# Single-residue edits to a minibinder against a Citrobacter fimbrial usher

The target was a putative fimbrial usher protein from Citrobacter.

Target sequence: MFETFSGRNYLVNAVIPGNIAPPVGAIVRDAKGRNQGLVGLHGALYASGVEDNSRLEVRWGSHTNEHCFIQMPDNHHQPVKKIGYTQITAQCVGS

Starting binder sequence: SEDQRLIEDAVFIVIKNATRAFKKGKKVTYEDGINEFKEEIEESFDEPVESVEITKLKDGTLRFIVKFKSGKVVAVSIPIKYIIKVIKGLLQ

Backbone model:
Amino acid sequence: MFETFSGRNYLVNAVIPGNIAPPVGAIVRDAKGRNQGLVGLHGALYASGVEDNSRLEVRWGSHTNEHCFIQMPDNHHQPVKKIGYTQITAQCVGS
Amino acid sequence: SEDQRLIEDAVFIVIKNATRAFKKGKKVTYEDGINEFKEEIEESFDEPVESVEITKLKDGTLRFIVKFKSGKVVAVSIPIKYIIKVIKGLLQ
């Protein structure tokens, strides 16, 4: 069985302005640069070890228009799941 | 469909977890991956899985067929190129 990181696991339906999704393989990092996950199909973002209120960067290139940011919620009153993901929909904004 | 989306989610979650475990020097086996996949699906569908079949198709896709103990069957196909792209990104 694979280990999960501490923090919360999220499935984020990520939306960029214009109703498009980040591309498959985009990388998700926290403010400290730690790799937190990835983007799969249909804008679905799978992140592990996410701290409450954190801001995640979603990046698919080196140019300034090849990233966006997602503000993660505060769920400190909810137990951390061992299996499964908390599903949310969030906008991924350029700055 | 929503059921197909849930299977896709489980696939990418397992790929993420397996790749990260591999990157940390942990032993990653096919059997561990299948068990994790079943666990993710059972959690998201809230029903037990009877079997999983994975088939590589000639067009470069993997077909996942999940059969539940209820008799429900859900199938998805995912291009292998996307799985490779995700793994490459995680290994960067």

Nothing was assayed; all structures and effects on binding were predicted by a model.

## N17L

Predicted binding for N17L was greatly weakened relative to the starting design, which remained the current lead. Asn17, in the binder's first helix, had only grazed target Tyr85. With leucine there, the complex could not be modelled reliably. The site may have required a small or polar side chain, although so faint a contact did not explain the size of the loss.

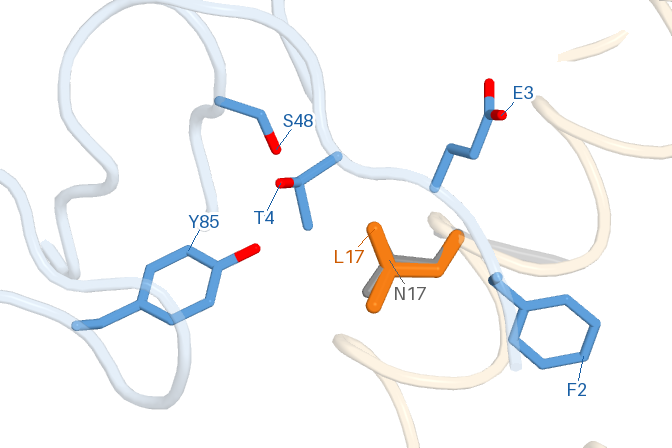
N17L overlaid on the earlier design's pose near target Phe2, Glu3, Thr4, Ser48 and Tyr85, with the old side chain gray, the new one orange and target residues blue. Dashes in these pictures mark polar contacts in a single prediction; the description keeps to bonds found in a majority of the models.

## E40D

The E40D variant's predicted affinity for the target was roughly maintained, and the edit was not kept. Glu40, in the binder's second helix, lay at the fringe of the target loop formed by Ile83, Gly84 and Tyr85. Aspartate kept the charge but made no stable contact, suggesting that the glutamate's light touch had contributed little.

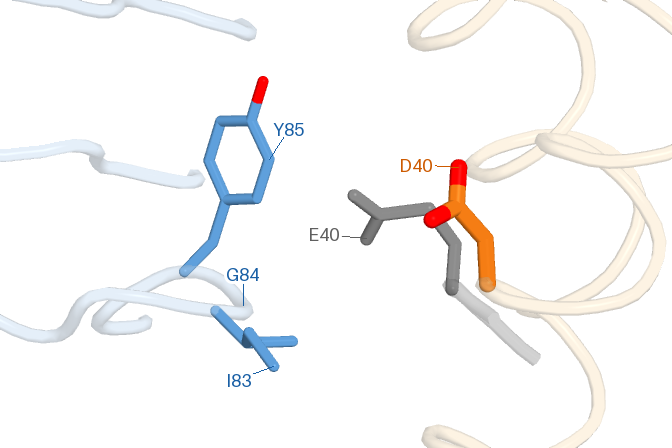
E40D beside target Ile83, Gly84 and Tyr85.

## E43L

Following E43L, the modelled complex showed severely impaired binding, and the edit was discarded. Glu43, in the binder's second helix, had rested against target Ile83. Leucine might seem a natural partner for isoleucine, yet the variant had no dependable placement on the target. Glutamate may have suited this loop because it could pack with its carbon stem while leaving its charged tip in water.

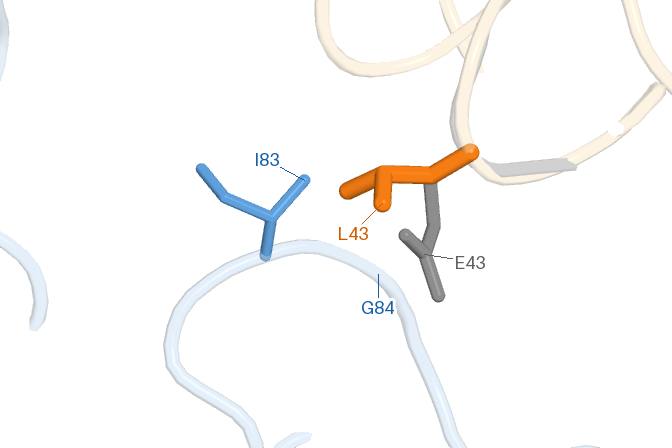
E43L overlaid on the earlier design's pose, with target Ile83 and Gly84.

## K26F

The computed affinity of K26F marked a steep decline from the current lead, so Lys26 stayed. This residue sat in the loop after the binder's first helix and had no persistent target contact. The phenylalanine variant yielded no trustworthy bound structure. No lost contact accounted for this, though exchanging a flexible, charged side chain for an aromatic ring may have disturbed the loop.

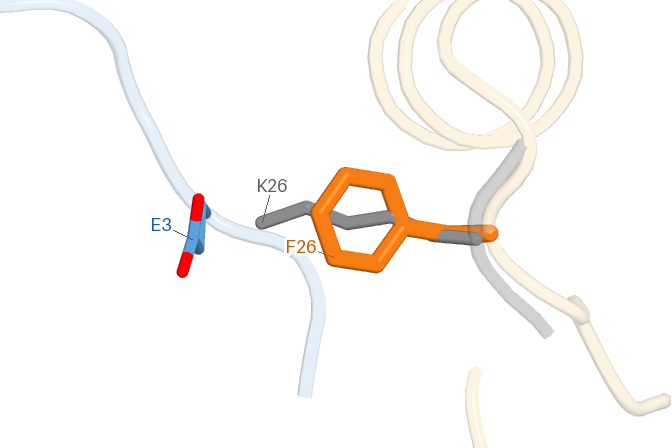
K26F overlaid on the earlier design's pose, with target Glu3.

## R20K

Next to the current lead, the R20K variant was predicted to bind about equally well, and it was not adopted. Arg20, in the binder's first helix, had leaned on target Phe5. Lysine instead formed a hydrogen bond with the backbone of target Asn35, while binder Lys85 lost its bond to the backbone of target Val24. These changes may have offset one another.

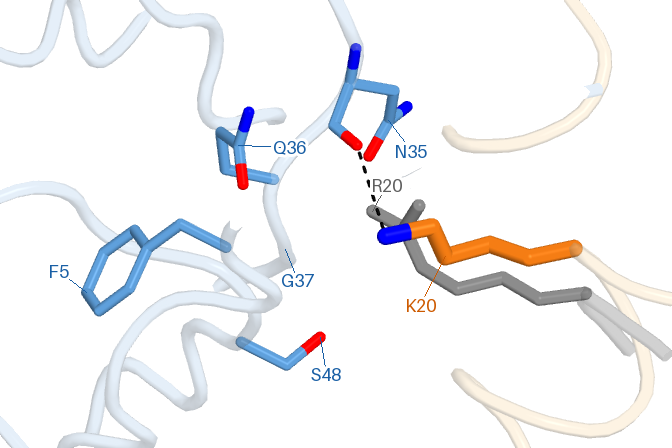
R20K among target Phe5, Asn35, Gln36, Gly37 and Ser48.

## K16E

The model suggested that K16E left affinity about where it was, and Lys16 was retained. From the binder's first helix, this lysine had packed against target Leu38, Tyr46 and Tyr85 and hydrogen-bonded to Ser48 and Tyr85. Glutamate preserved only the Leu38 packing and the Ser48 bond. Tolerance of the reversal implied that positive charge was not essential, perhaps because either side chain offered a carbon stem and a polar tip.

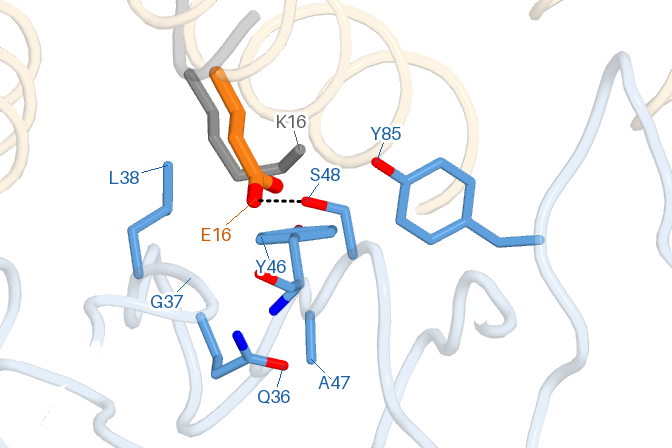
K16E with target residues including Leu38, Tyr46, Ser48 and Tyr85.

## E8L

Predicted binding for E8L was sharply weakened relative to the current lead, and the edit was dropped. Glu8, early in the binder's first helix, had lain against target Leu41 and hydrogen-bonded to His42. The leucine variant could not be positioned with confidence. Leucine could offer hydrophobic surface but no side-chain hydrogen bond, so the polar link to His42 may have helped hold this end of the helix.

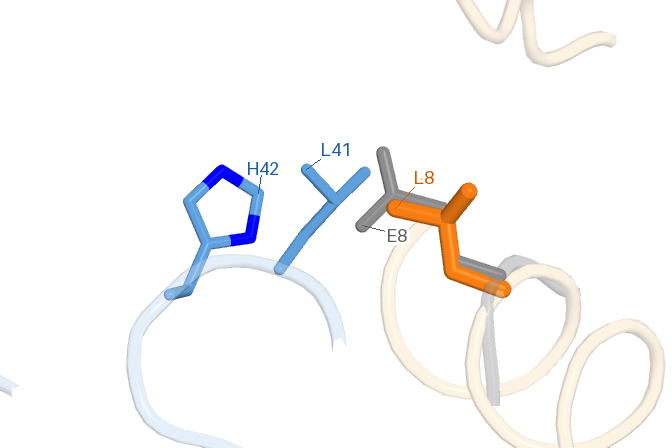
E8L overlaid on the earlier design's pose, with target Leu41 and His42.

## E39R

The E39R variant's expected affinity was essentially maintained, and the current lead stood. Glu39, in the binder's second helix, had only brushed target Ile83, and arginine made no lasting contact. The position probably faced mostly solvent, where a flexible side chain of either charge was acceptable.

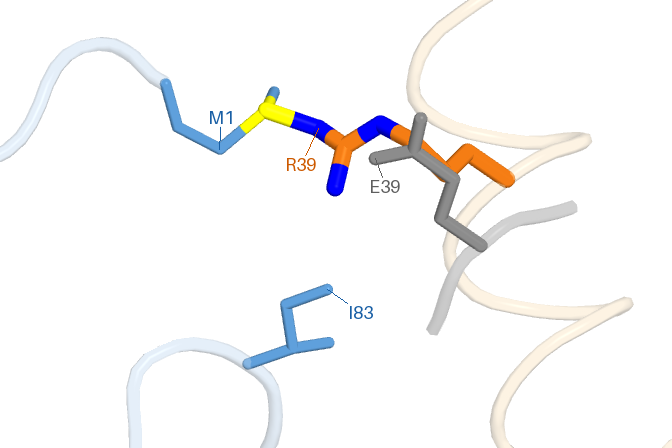
E39R near target Met1 and Ile83.

## S44F

Following S44F, the modelled complex showed improved binding, and this variant became the current lead. Ser44, in the binder's second helix, had made no consistent contact, whereas phenylalanine reached Leu11 on a target strand. Binder Glu43 also came to rest on target Gly84, and binder Leu90 on target Gln36. The gain plausibly came from the large ring covering a hydrophobic side chain beyond serine's reach.

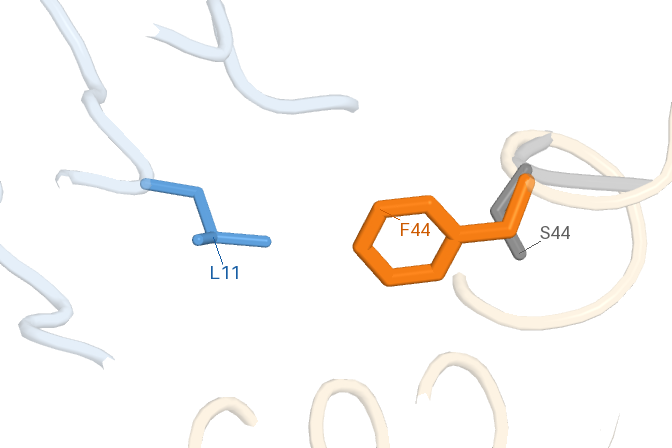
S44F beside target Leu11.

## E40M

The computed affinity of E40M represented a decline from the current lead, and the edit was set aside. Methionine replaced binder Glu40's glancing contact with the target loop by packing against Tyr85. However, binder Phe12 lost contact with target Leu38, Phe44 with Leu11, and Leu90 with Gln36. The local gain appeared to shift the binder at the expense of more useful packing.

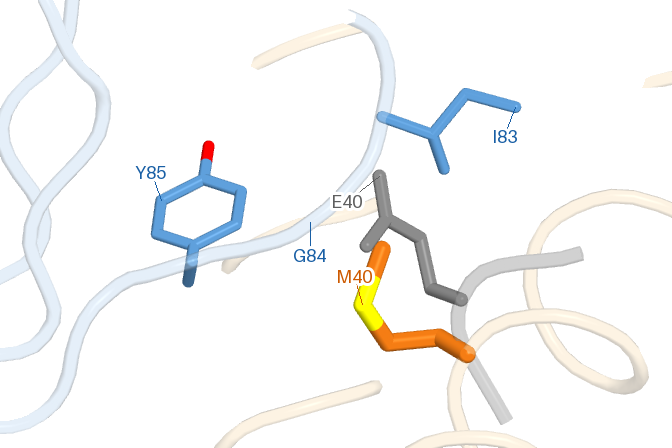
E40M beside target Ile83, Gly84 and Tyr85.

## E43D

Next to the current lead, the E43D variant was predicted to bind worse, so Glu43 stayed. The binder's glutamate had lain on target Gly84, whereas the shorter aspartate met Ile83. Since leucine had also fared poorly here, neither charge nor hydrophobic surface alone seemed sufficient. The site may have needed glutamate's combination of length and polarity.

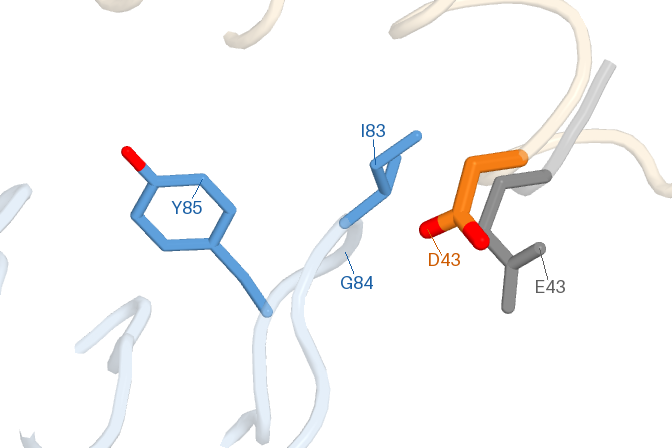
E43D beside target Ile83, Gly84 and Tyr85.

## E40L

The model suggested that E40L left affinity lower than before, and the edit was not kept. Like methionine, leucine at binder position 40 packed against target Tyr85, which glutamate had only skimmed. Again, binder Phe12 parted from target Leu38 and binder Phe44 from target Leu11. The repeated pattern suggested that hydrophobic packing at this site competed with the fit elsewhere.

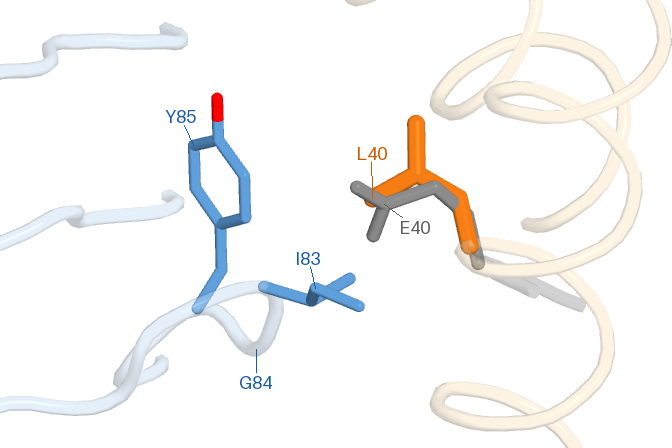
E40L beside target Ile83, Gly84 and Tyr85.

## R20F

Predicted binding for R20F was improved relative to the current lead, and the edit was carried forward with S44F. Binder Arg20 had by then been packing against target Phe5 and hydrogen-bonding to Ser48. Phenylalanine gave up that bond but lay against Phe5, Asn35 and Gln36.

Binder Lys24 also contacted target Phe5, while binder Leu90 traded Gln36 for Gly37 and formed a backbone hydrogen bond with Asn35. A broad aromatic face probably covered this patch better than either arginine or lysine.

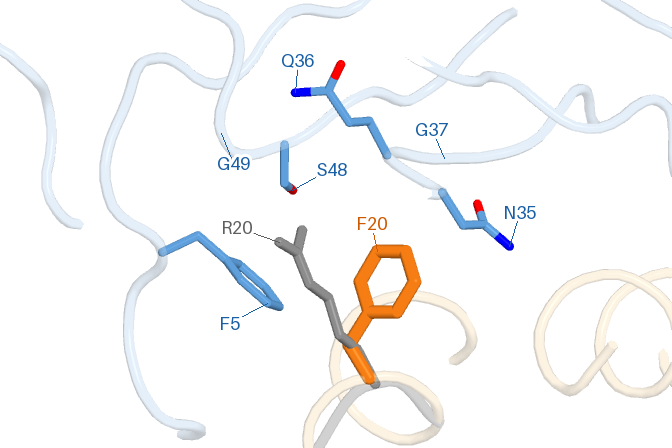
R20F with target residues including Phe5, Asn35, Gln36 and Ser48.

## E39F

The E39F variant's predicted affinity decreased greatly, and the edit was discarded. In the current lead, binder Glu39 rested on target Ile83. With phenylalanine, no reliable binding arrangement emerged. Given the earlier tolerance of arginine, the difficulty probably lay in the rigid, nonpolar ring rather than the loss of negative charge.

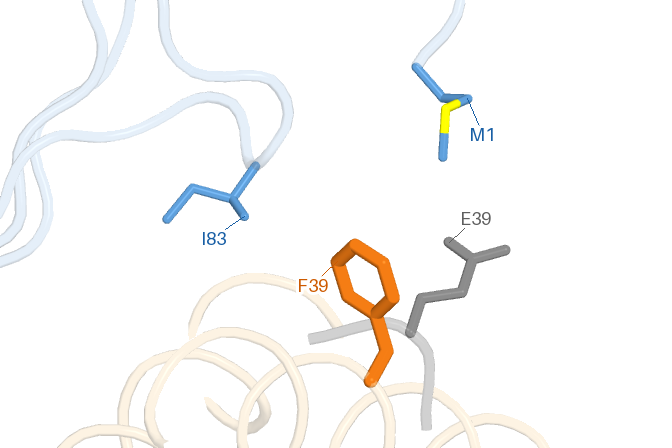
E39F near target Met1 and Ile83.

## E39Q

Following E39Q, the modelled complex showed largely unchanged binding, and Glu39 was retained. Glutamine kept the contact with target Ile83, consistent with a site that accepted flexible polar side chains regardless of charge. Binder Lys16 lost its packing with target Tyr85, Lys24 left target Phe5, and Lys26 lost a salt bridge it had acquired with target Glu3. These contacts therefore seemed dispensable in this variant.

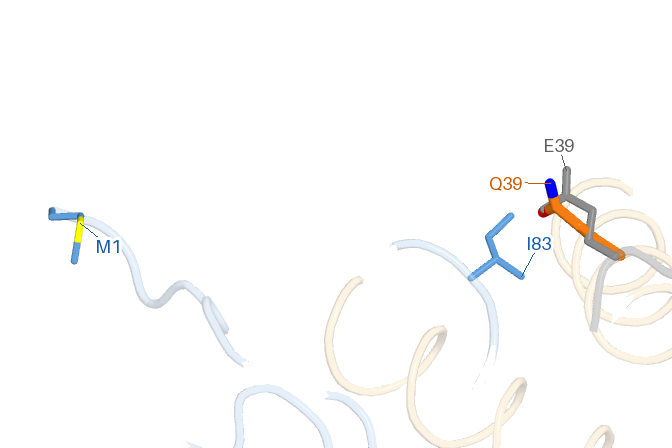
E39Q near target Met1 and Ile83.

## G33M

The computed affinity of G33M was an improvement over the current lead, and the edit joined S44F and R20F. Position 33, in the binder's second helix, only grazed target Phe2 with either residue, so direct contact did not explain the gain.

Instead, the binder engaged more of the target's N-terminal segment. Binder Lys24 moved from target Phe5 to Glu3, Glu36 packed against Met1, and Glu39 hydrogen-bonded to the Met1 backbone, although binder Leu90 left target Gly37. Methionine favors helices more than glycine does and may have steadied this part of the binder.

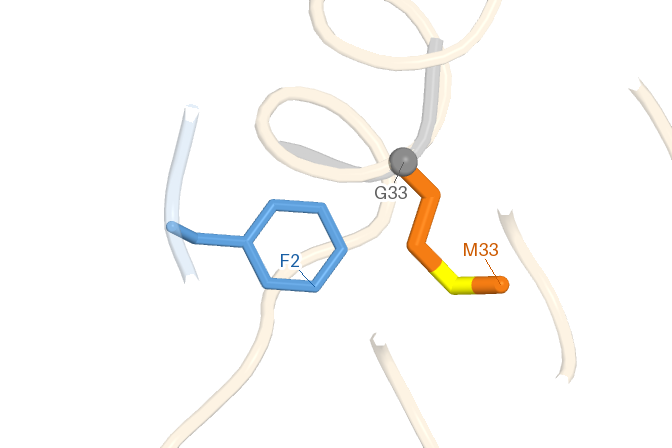
G33M near target Phe2.

## F20N

Next to the current lead, the F20N variant was predicted to bind worse, and Phe20 stayed. The binder's ring had covered target Phe5, Asn35 and Gln36, whereas asparagine scarcely reached Glu3. Binder Lys16 gained contact with target Gly37, but the Lys24 packing with target Glu3 and the Glu36 and Glu39 contacts with target Met1 disappeared. A large side chain here probably helped support the neighboring N-terminal contacts as well as its own.

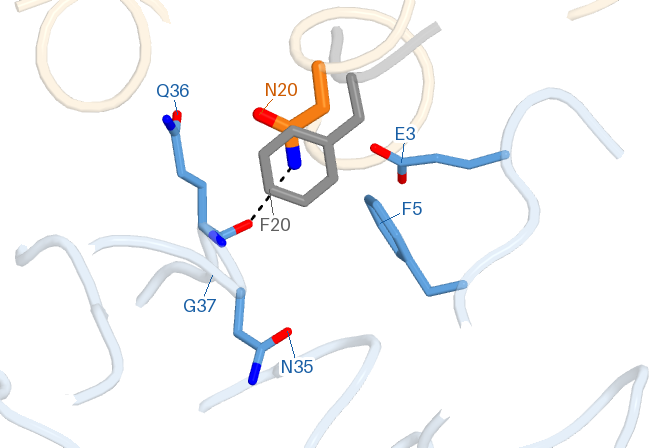
F20N among target Glu3, Phe5, Asn35, Gln36 and Gly37.

## I84L

The model suggested that I84L left affinity roughly where it was, and the edit was not adopted. Neither isoleucine nor leucine at this position in the binder's third helix made sustained contact with the target. A conservative hydrophobic exchange away from the interface apparently mattered little.

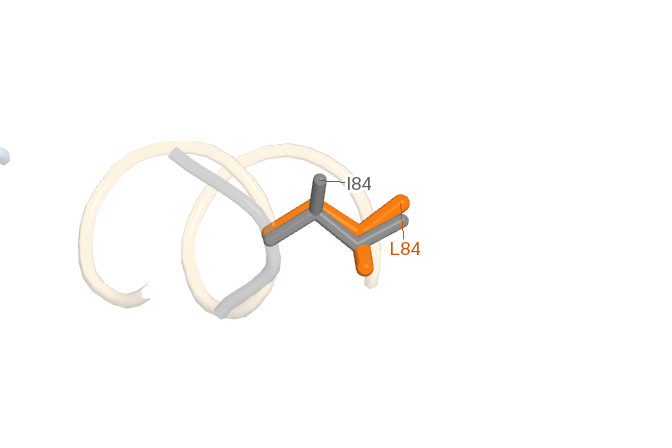
I84L, with no target residue close enough to be drawn.

## The final design and the target's preferences

The best design carried S44F, R20F and G33M and was predicted to bind far better than the starting design.

Final binder sequence: SEDQRLIEDAVFIVIKNATFAFKKGKKVTYEDMINEFKEEIEEFFDEPVESVEITKLKDGTLRFIVKFKSGKVVAVSIPIKYIIKVIKGLLQ

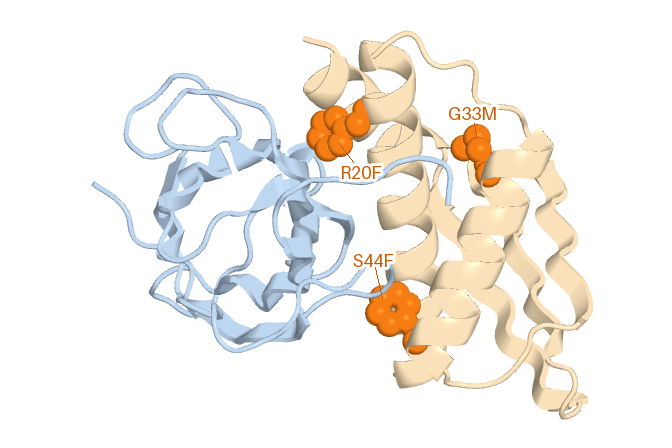
The whole final complex, with the target pale blue, the binder pale orange and side chains differing from the start shown as orange spheres.

The predictions favored a hydrophobic center bordered by polar contacts. In the confidently modelled final complex, binder Phe12 and Ile13 together covered target Leu38, Gly40, Leu41, Tyr46 and Tyr85. From the binder's third helix, Tyr82 met target Val24 and Leu41, while Val86 and Leu90 met Leu38. Binder Asp9 hydrogen-bonded to target Tyr46, and Asn17, Ala18, Ala21, Val28, Asp32 and Glu36 surrounded target Phe2. Of these binder positions, only 17 was varied, so the other roles were inferred from structure alone.

Among the edited binder positions, the predictions favored aromatic side chains at 44, against target Leu11, and at 20, against target Phe5, Asn35 and Gln36. They preferred methionine to glycine at 33, probably for an indirect reason. They also favored keeping glutamate at 8, beside target His42, and at 43, beside target Gly84. Position 16 accepted a long polar side chain of either charge, and position 39 accepted glutamate, glutamine or arginine.

The predictions argued against shortening the side chain at 43, placing asparagine at 20, or adding hydrophobic residues indiscriminately. Leucine at 8, 17 or 43, phenylalanine at 26 or 39, and methionine or leucine at 40 all lowered predicted affinity. New hydrophobic packing was favored where it extended the interface while preserving the central contacts.